Interviewer: A binder has to make a protein surface give up its water, matching oily patches while finding partners for the polar groups it covers. Here that surface belongs to a LytTR family transcriptional regulator from Bacteroidales.

The target sequence is: MKELIFSNSGTELLKIRPEDIIYIEADGNYCCMHLRGGFKQQLWFNRQRFISIISSQLRDEKPTFIVVGRSYIINMAYIFRINPVQSEVVLFDSAAPAQTSLHASQEALNRLKKEILAINQTKDYE

The starting minibinder, 63 residues long, is: MDFPDLLDEDAVLYRIFGNKKGNAVLIYLSKDKVDVVIIDKNGDVDVKVYTPEEYERIRHKLQ

A model of the two together, with the target as the first chain:
């Protein structure tokens, strides 16, 4: 499994397994990375920079990342519950058993629900 | 790699994953189309365009 490398002008290096990323929360010009085990890592760059880095490095079929609304990039492997009517998606991390509830529009969550169902049908054919 | 010039201004990134060939795949949604951006290990970019209906039929085959 290939690790992701985030480097800061040659002074700081983050080495992160893609499967340990639960979600990215974007706020203005910065991102917060939420990792398996309850660790939070503030990033020094925006969402577009994060996407550029992972698009250059991520090459495995899993994990798959889904953009939800303008605020979140979610690792699909951690999605536990989706309730579009209540505008809620719940993530679960077995390494630090606690639920994370994220807010997103009903439209974004209906789209996410369709994507999960479609991917599971792909695996059912194999 | 500078593929924003290949996409409509309203395109929104939706999904990021790797495929079986070891390429990065980015799915962009816009009003009337889906852009599938494929980036190989050398960083070379290919873009395939689908209607939303076409994308729904083939999306499970993109891995």
């Amino acid at each position: 499994m290939k690790e992701l490398i985030f480097s800061n002008s040659g002074t700081e290096l983050l080495k992160i397994r893609p499967e340990d990323i639960i979600y990215i929360e974007a706020d203005g010009n910065y991102c917060c990375m939420h990792l398996r085990g309850g660790f939070k890592q503030q990033l020094w760059f925006n969402r577009q920079r994060f996407i550029s880095i992972i698009s250059s490095q991520l090459r495995d079929e899993k994990p798959t990342f889904i953009v939800v609304g303008r605020s979140y990039i979610i690792n699909m492997a951690y999605i536990f519950r989706i309730n579009p009517v209540q505008s809620e998606v719940v993530l679960f991390d077995s390494a630090a058993p606690a639920q994370t509830s994220l807010h997103a529009s009903q439209e974004a969550l209906n789209r996410l629900k369709k994507e999960i169902l479609a991917i599971n049908q792909t695996k059912d054919y194999e | 790699m500078d593929f924003p010039d290949l996409l409509d201004e309203d395109a929104v990134l939706y999904r990021i994953f790797g495929n079986k060939k070891g390429n990065a795949v980015l799915i962009y949604l816009s009003k009337d189309k889906v852009d599938v951006v494929i980036i190989d290990k050398n960083g070379d970019v290919d873009v395939k365009v689908y209607t939303p209906e076409e994308y729904e039929r083939i999306r499970h085959k993109l891995q």

What is our evidence?

Designer: All structures and binding outcomes here are computed predictions, not measurements. Each mutant is built on the running best and compared with it.

Interviewer: What happens with Y14->L and G18->I, both in the binder's first strand?

Designer: The starting design has no reliable placement on the target, so neither original residue has assignable contacts. The mutant is a poorer predicted binder. It cannot be placed either, which leaves the result unexplained.

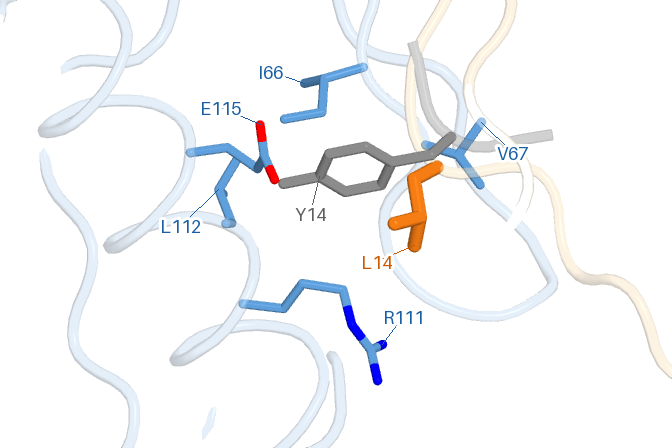
Binder Y14->L, with the old side chain gray, the new one orange, and target I66, V67, R111, L112 and E115 blue. Only one of the repeated predictions is pictured each time, with dashes for its possible hydrogen bonds; the text follows the consensus of the predictions, so the two can differ.

Interviewer: And L6->E in the binder's first helix, together with Y14->L, G18->T and the second strand's A24->I?

Designer: Again the old contacts are unknown. This combination also gives a poorer predicted binder, with no dependable structure to single out a cause.

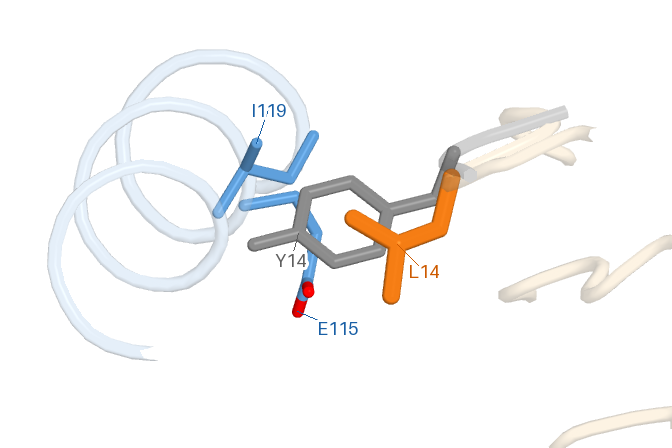
Binder Y14->L near target E115 and I119, with the old binder laid onto the new pose.

Interviewer: What about binder K20->D in a loop, L26->F and I39->T in the second and third strands, and H60->L in the second helix?

Designer: None of the originals has a known partner. The mutant is a poorer predicted binder than the start, and its position is too uncertain to say why.

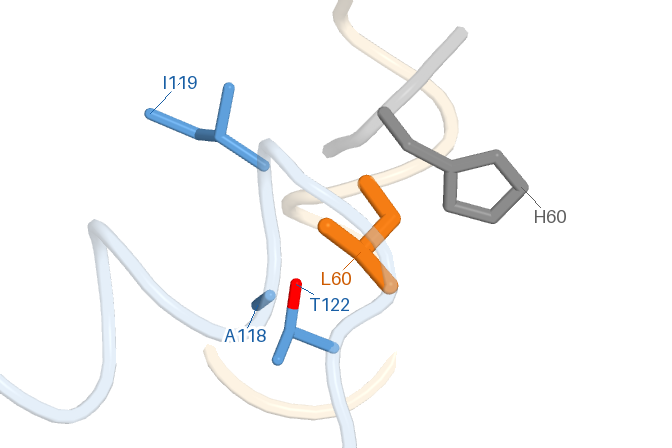
Binder H60->L with target A118, I119 and T122.

Interviewer: How does N19->D, in the binder's first strand, fare?

Designer: N19 has no established contacts. Predicted binding is about the same, and the added negative charge leaves the placement unresolved.

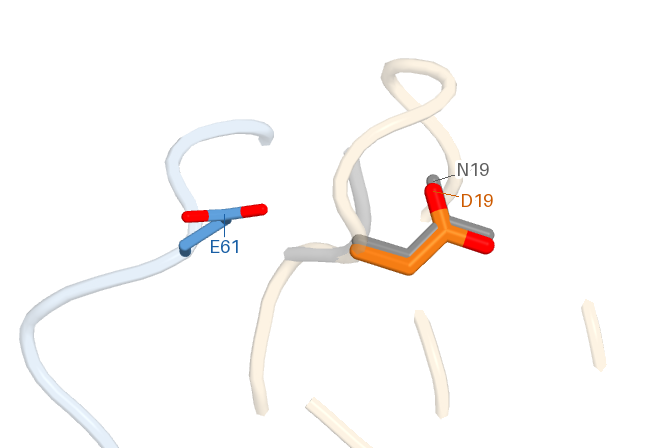
Binder N19->D with target E61.

Interviewer: And N23->Q, lengthening an amide side chain in the binder's second strand?

Designer: What N23 touches is equally uncertain. The replacement makes little difference to predicted binding and settles no pose, so the start remains the running best.

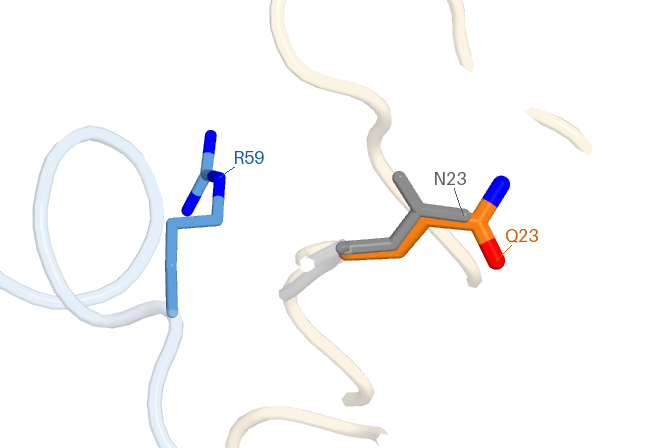
Binder N23->Q with target R59.

Interviewer: What comes of pairing R15->L in the binder's first strand with A24->G in its second?

Designer: Neither old residue can be located against the target. This mutant is a far better predicted binder and becomes the running best. A defined complex appears: binder L15 rests on target I66, while binder G24 grazes target S55, L58 and R59. Leucine plausibly suits that oily isoleucine better than charged arginine does, and glycine may allow a closer approach, but their contributions cannot be separated.

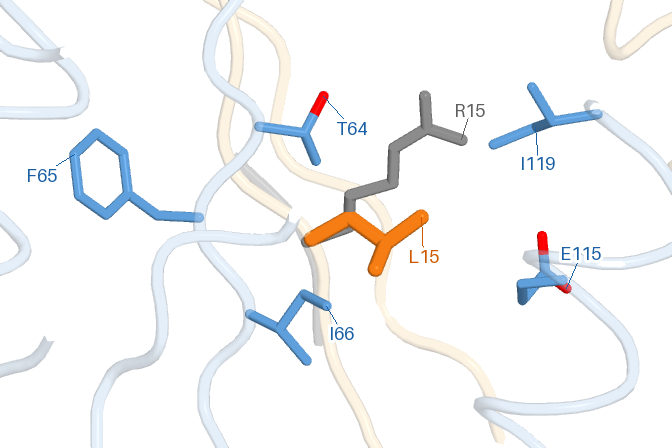
Binder R15->L with target T64, F65, I66, E115 and I119.

Interviewer: With both carried forward, what does L29->Y do in the binder's second strand?

Designer: L29 lies against target R111 and E115. Tyrosine there makes a poorer predicted binder. It keeps both contacts and hydrogen-bonds to E115, but the hydrogen bonds from binder S30's backbone to target R111 and from binder Y55 to E115 disappear. Binder R59 also leaves target A118. The new bond probably fails to repay the disturbance around it.

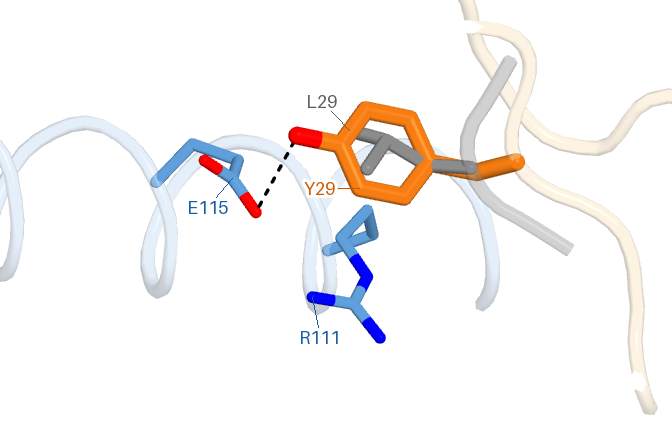
Binder L29->Y with target R111 and E115.

Interviewer: And L29->M at the same position?

Designer: Starting again from leucine against target R111 and E115, we get a poorer predicted binder. Methionine touches both, yet binder Y55 loses its bond to E115, binder R59 leaves target A118, and binder Y14 leaves target I51. Since both a ring and a flexible chain fall short, leucine's compact, branched shape may best preserve the surrounding contacts.

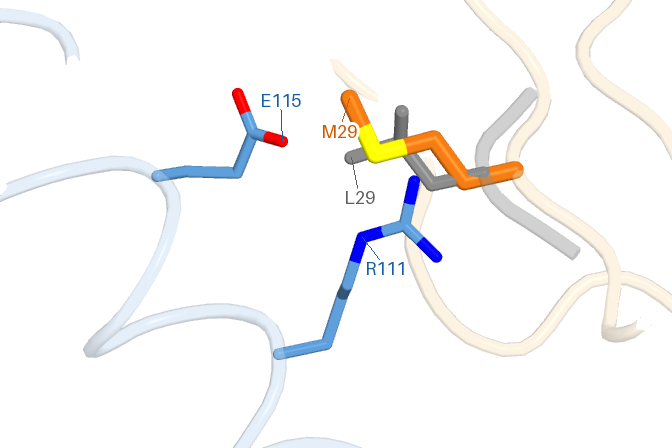
Binder L29->M with target R111 and E115.

Interviewer: What about G22->M, also in the binder's second strand?

Designer: The backbone of G22 hydrogen-bonds to target R59. The mutant is a far poorer predicted binder. Methionine finds no lasting partner and the binder shifts: its V12 leaves target E107, and its L13 leaves target I66 and R111, although hydrogen bonds form to target R47 and S105. The earlier arrangement may depend on glycine's small size or backbone freedom.

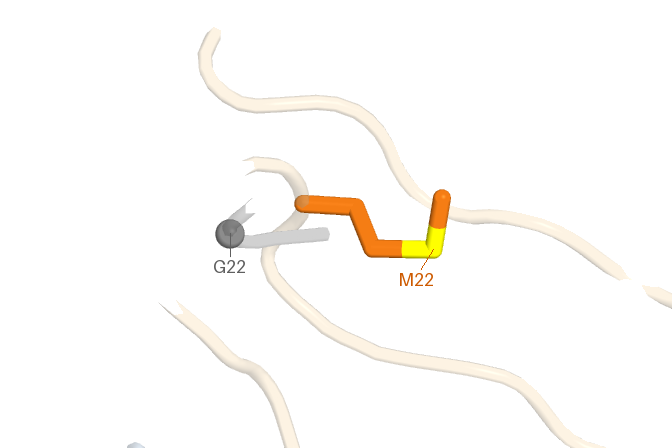
Binder G22->M, with the old binder laid onto the new pose and no target residue near enough to draw.

Interviewer: Suppose the binder takes F17->V, I39->T, Y55->I and R59->M together.

Designer: In the binder's strands, F17 contacts target T64 and I39 contacts target S55. From its second helix, Y55 hydrogen-bonds to target E115, while R59 forms a salt bridge with E115 and touches target A118. The result is a far poorer predicted binder, with no trustworthy placement. Removing both polar partners of E115 is a plausible cause, though the strand replacements could matter too.

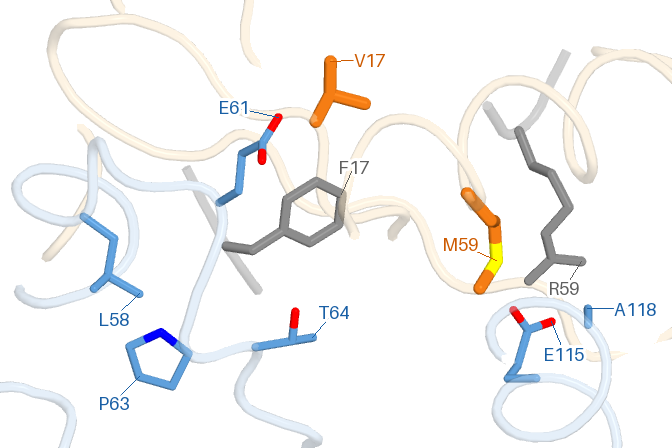
Binder F17->V and R59->M, laid onto the earlier design's pose, with target L58, E61, P63, T64, E115 and A118.

Interviewer: Back at binder position 19, what does N19->R do?

Designer: N19 now just brushes target R59 and E61. Arginine yields a far poorer predicted binder, and the defined complex is lost. Its bulk, or repulsion from target R59, might be responsible, but such light contacts explain little. The earlier aspartate offers a weak comparison, because that design had no settled pose to lose.

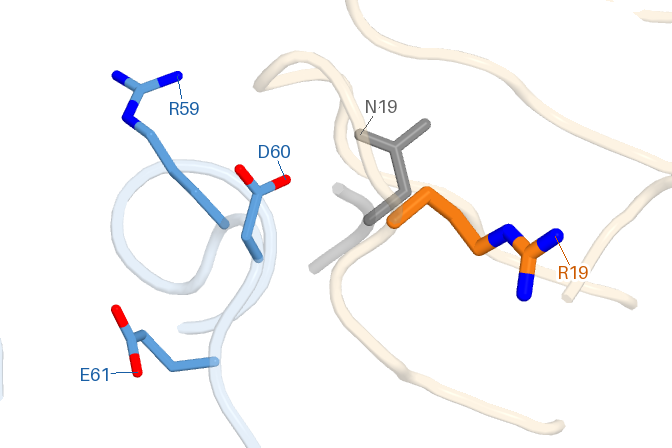
Binder N19->R with target R59, D60 and E61.

Interviewer: And its neighbour, with G18->A?

Designer: Binder G18 makes backbone-to-backbone hydrogen bonds with target D60 and E61. With alanine, the design is a better predicted binder and takes over as the running best. A18 nestles against target loop residues L58, R59 and D60, although those backbone bonds go, as does the one from binder G22 to target R59. A methyl group probably fills a small space here. Isoleucine and threonine appeared only alongside other replacements in the starting design, so they set no firm size limit.

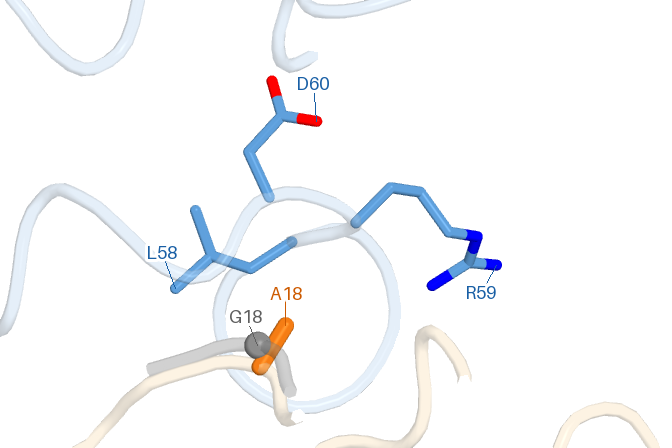
Binder G18->A with target L58, R59 and D60.

Interviewer: From there, what about binder L15->G with I39->T?

Designer: L15 sits against target T64 and I66, whereas I39 only skims target S55. This is a far poorer predicted binder that can no longer be placed reliably. Losing leucine's nonpolar surface and loosening the strand seems the likely reason. However, I39->T also occurs in two earlier poorer mutants and is never isolated, so it may share the blame.

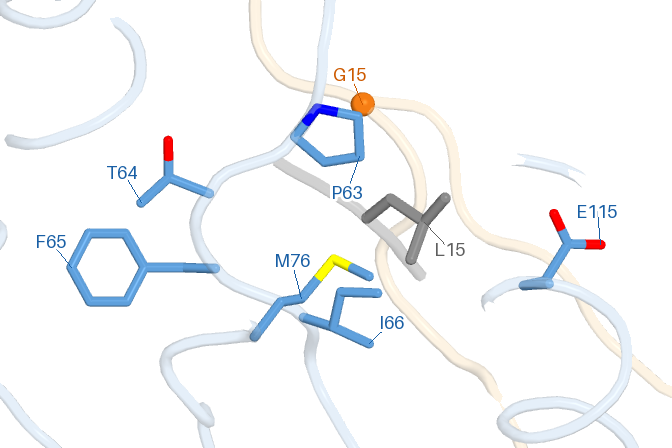
Binder L15->G with target P63, T64, F65, I66, M76 and E115.

Interviewer: How about F3->Y and P4->F in the binder's first helix, plus Y14->L and the second helix's E56->P?

Designer: F3 touches target S52, and P4 has no consistent partner. Y14 contacts target I51 and V67 and pairs with V67's backbone, while E56 sits near the like charge of target E115. Together the replacements make a better predicted binder, and all enter the running best.

Binder F4 now covers target Q48 and I51, L14 keeps the tyrosine's contacts, and Y3 and P56 make no persistent ones. Binder D8 gains a salt bridge with target R47. Binder L15 and Y55 settle against target E115, with L15 leaving target T64. Added nonpolar contact and relief of charge repulsion may both help, but no single replacement can take the credit, and Y14->L also appears in poorer mutants.

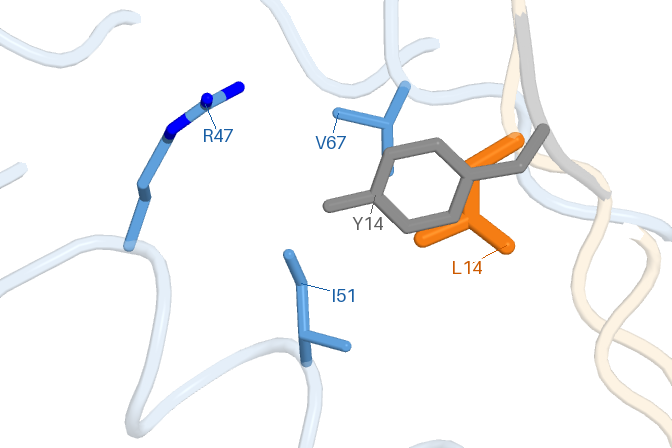
Binder Y14->L with target R47, I51 and V67.

Interviewer: What follows from M1->L at the binder's tip and I16->V in its first strand?

Designer: M1 has no stable contact, while I16 lies across target I51, I54 and S55 and pairs with the backbone of target F65. The mutant comes out a poorer predicted binder. V16 loses I51 but keeps the rest, and L1 only grazes target Q48. The pose shifts, with binder V12 meeting target R111 and binder L29 leaving it. Valine may be too short to span this patch, though its effect is not isolated.

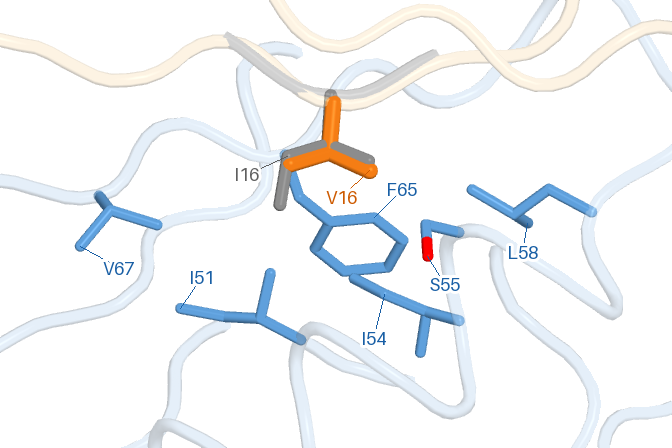
Binder I16->V with target I51, I54, S55, L58, F65 and V67.

Interviewer: And R59->N in the binder's second helix?

Designer: Binder R59 forms a salt bridge with target E115. Replacing it gives a far poorer predicted binder. Asparagine holds no steady contact, and the binder adopts a different pose. Arginine's reach and positive charge probably help anchor this helix, which also fits the earlier mutant containing R59->M.

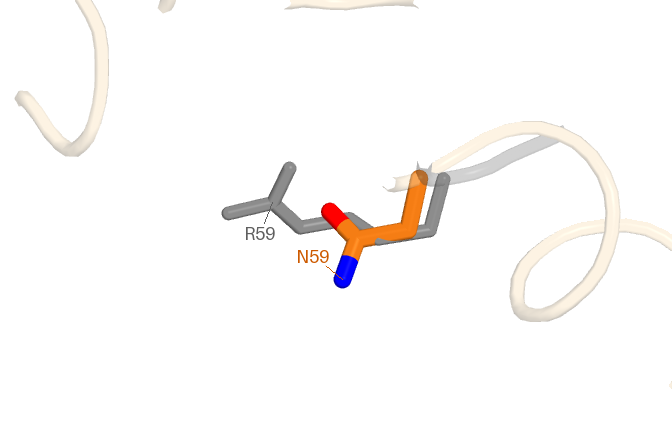
Binder R59->N, with the old binder laid onto the new pose and no target residue near enough to draw.

Interviewer: Which design is best overall?

Designer: The one carrying F3->Y, P4->F, Y14->L, R15->L, G18->A, A24->G and E56->P. It is a far better predicted binder than the start, with a confidently modelled interface.

Its sequence is: MDYFDLLDEDAVLLLIFANKKGNGVLIYLSKDKVDVVIIDKNGDVDVKVYTPEEYPRIRHKLQ

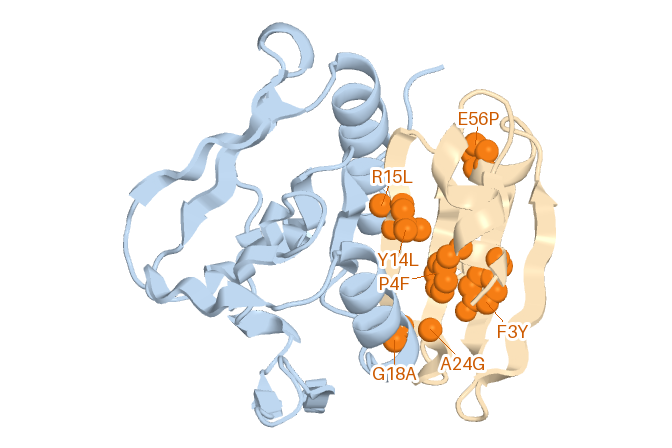
The whole final complex, with the target pale blue, the binder pale orange, and side chains that differ from the start as orange spheres.

Interviewer: So what does this target want from a binder?

Designer: The predictions favor a nonpolar strand that pairs with the target's own, joining the backbones of binder L14 and I16 to target V67 and F65. Along it, they favor leucine at 15 against target I66, isoleucine at 16 reaching target I51, and alanine at 18 against the target loop. Binder V12 and L13 extend the contact onto the target helix around A108, while binder F4 covers target Q48 and I51.

Around that core, they favor complementary charges: binder D8 opposite target R47, and especially binder R59 opposite target E115, supported by binder Y55's hydrogen bond and a leucine at 29.

On the binder, they argue against tyrosine or methionine at 29, methionine in place of G22, arginine at 19 and a neutral residue at 59. Less certainly, since these replacements come in groups, they favor keeping 24 small, preserving the nonpolar bulk at 15 and 16, and keeping negative charge away from target E115.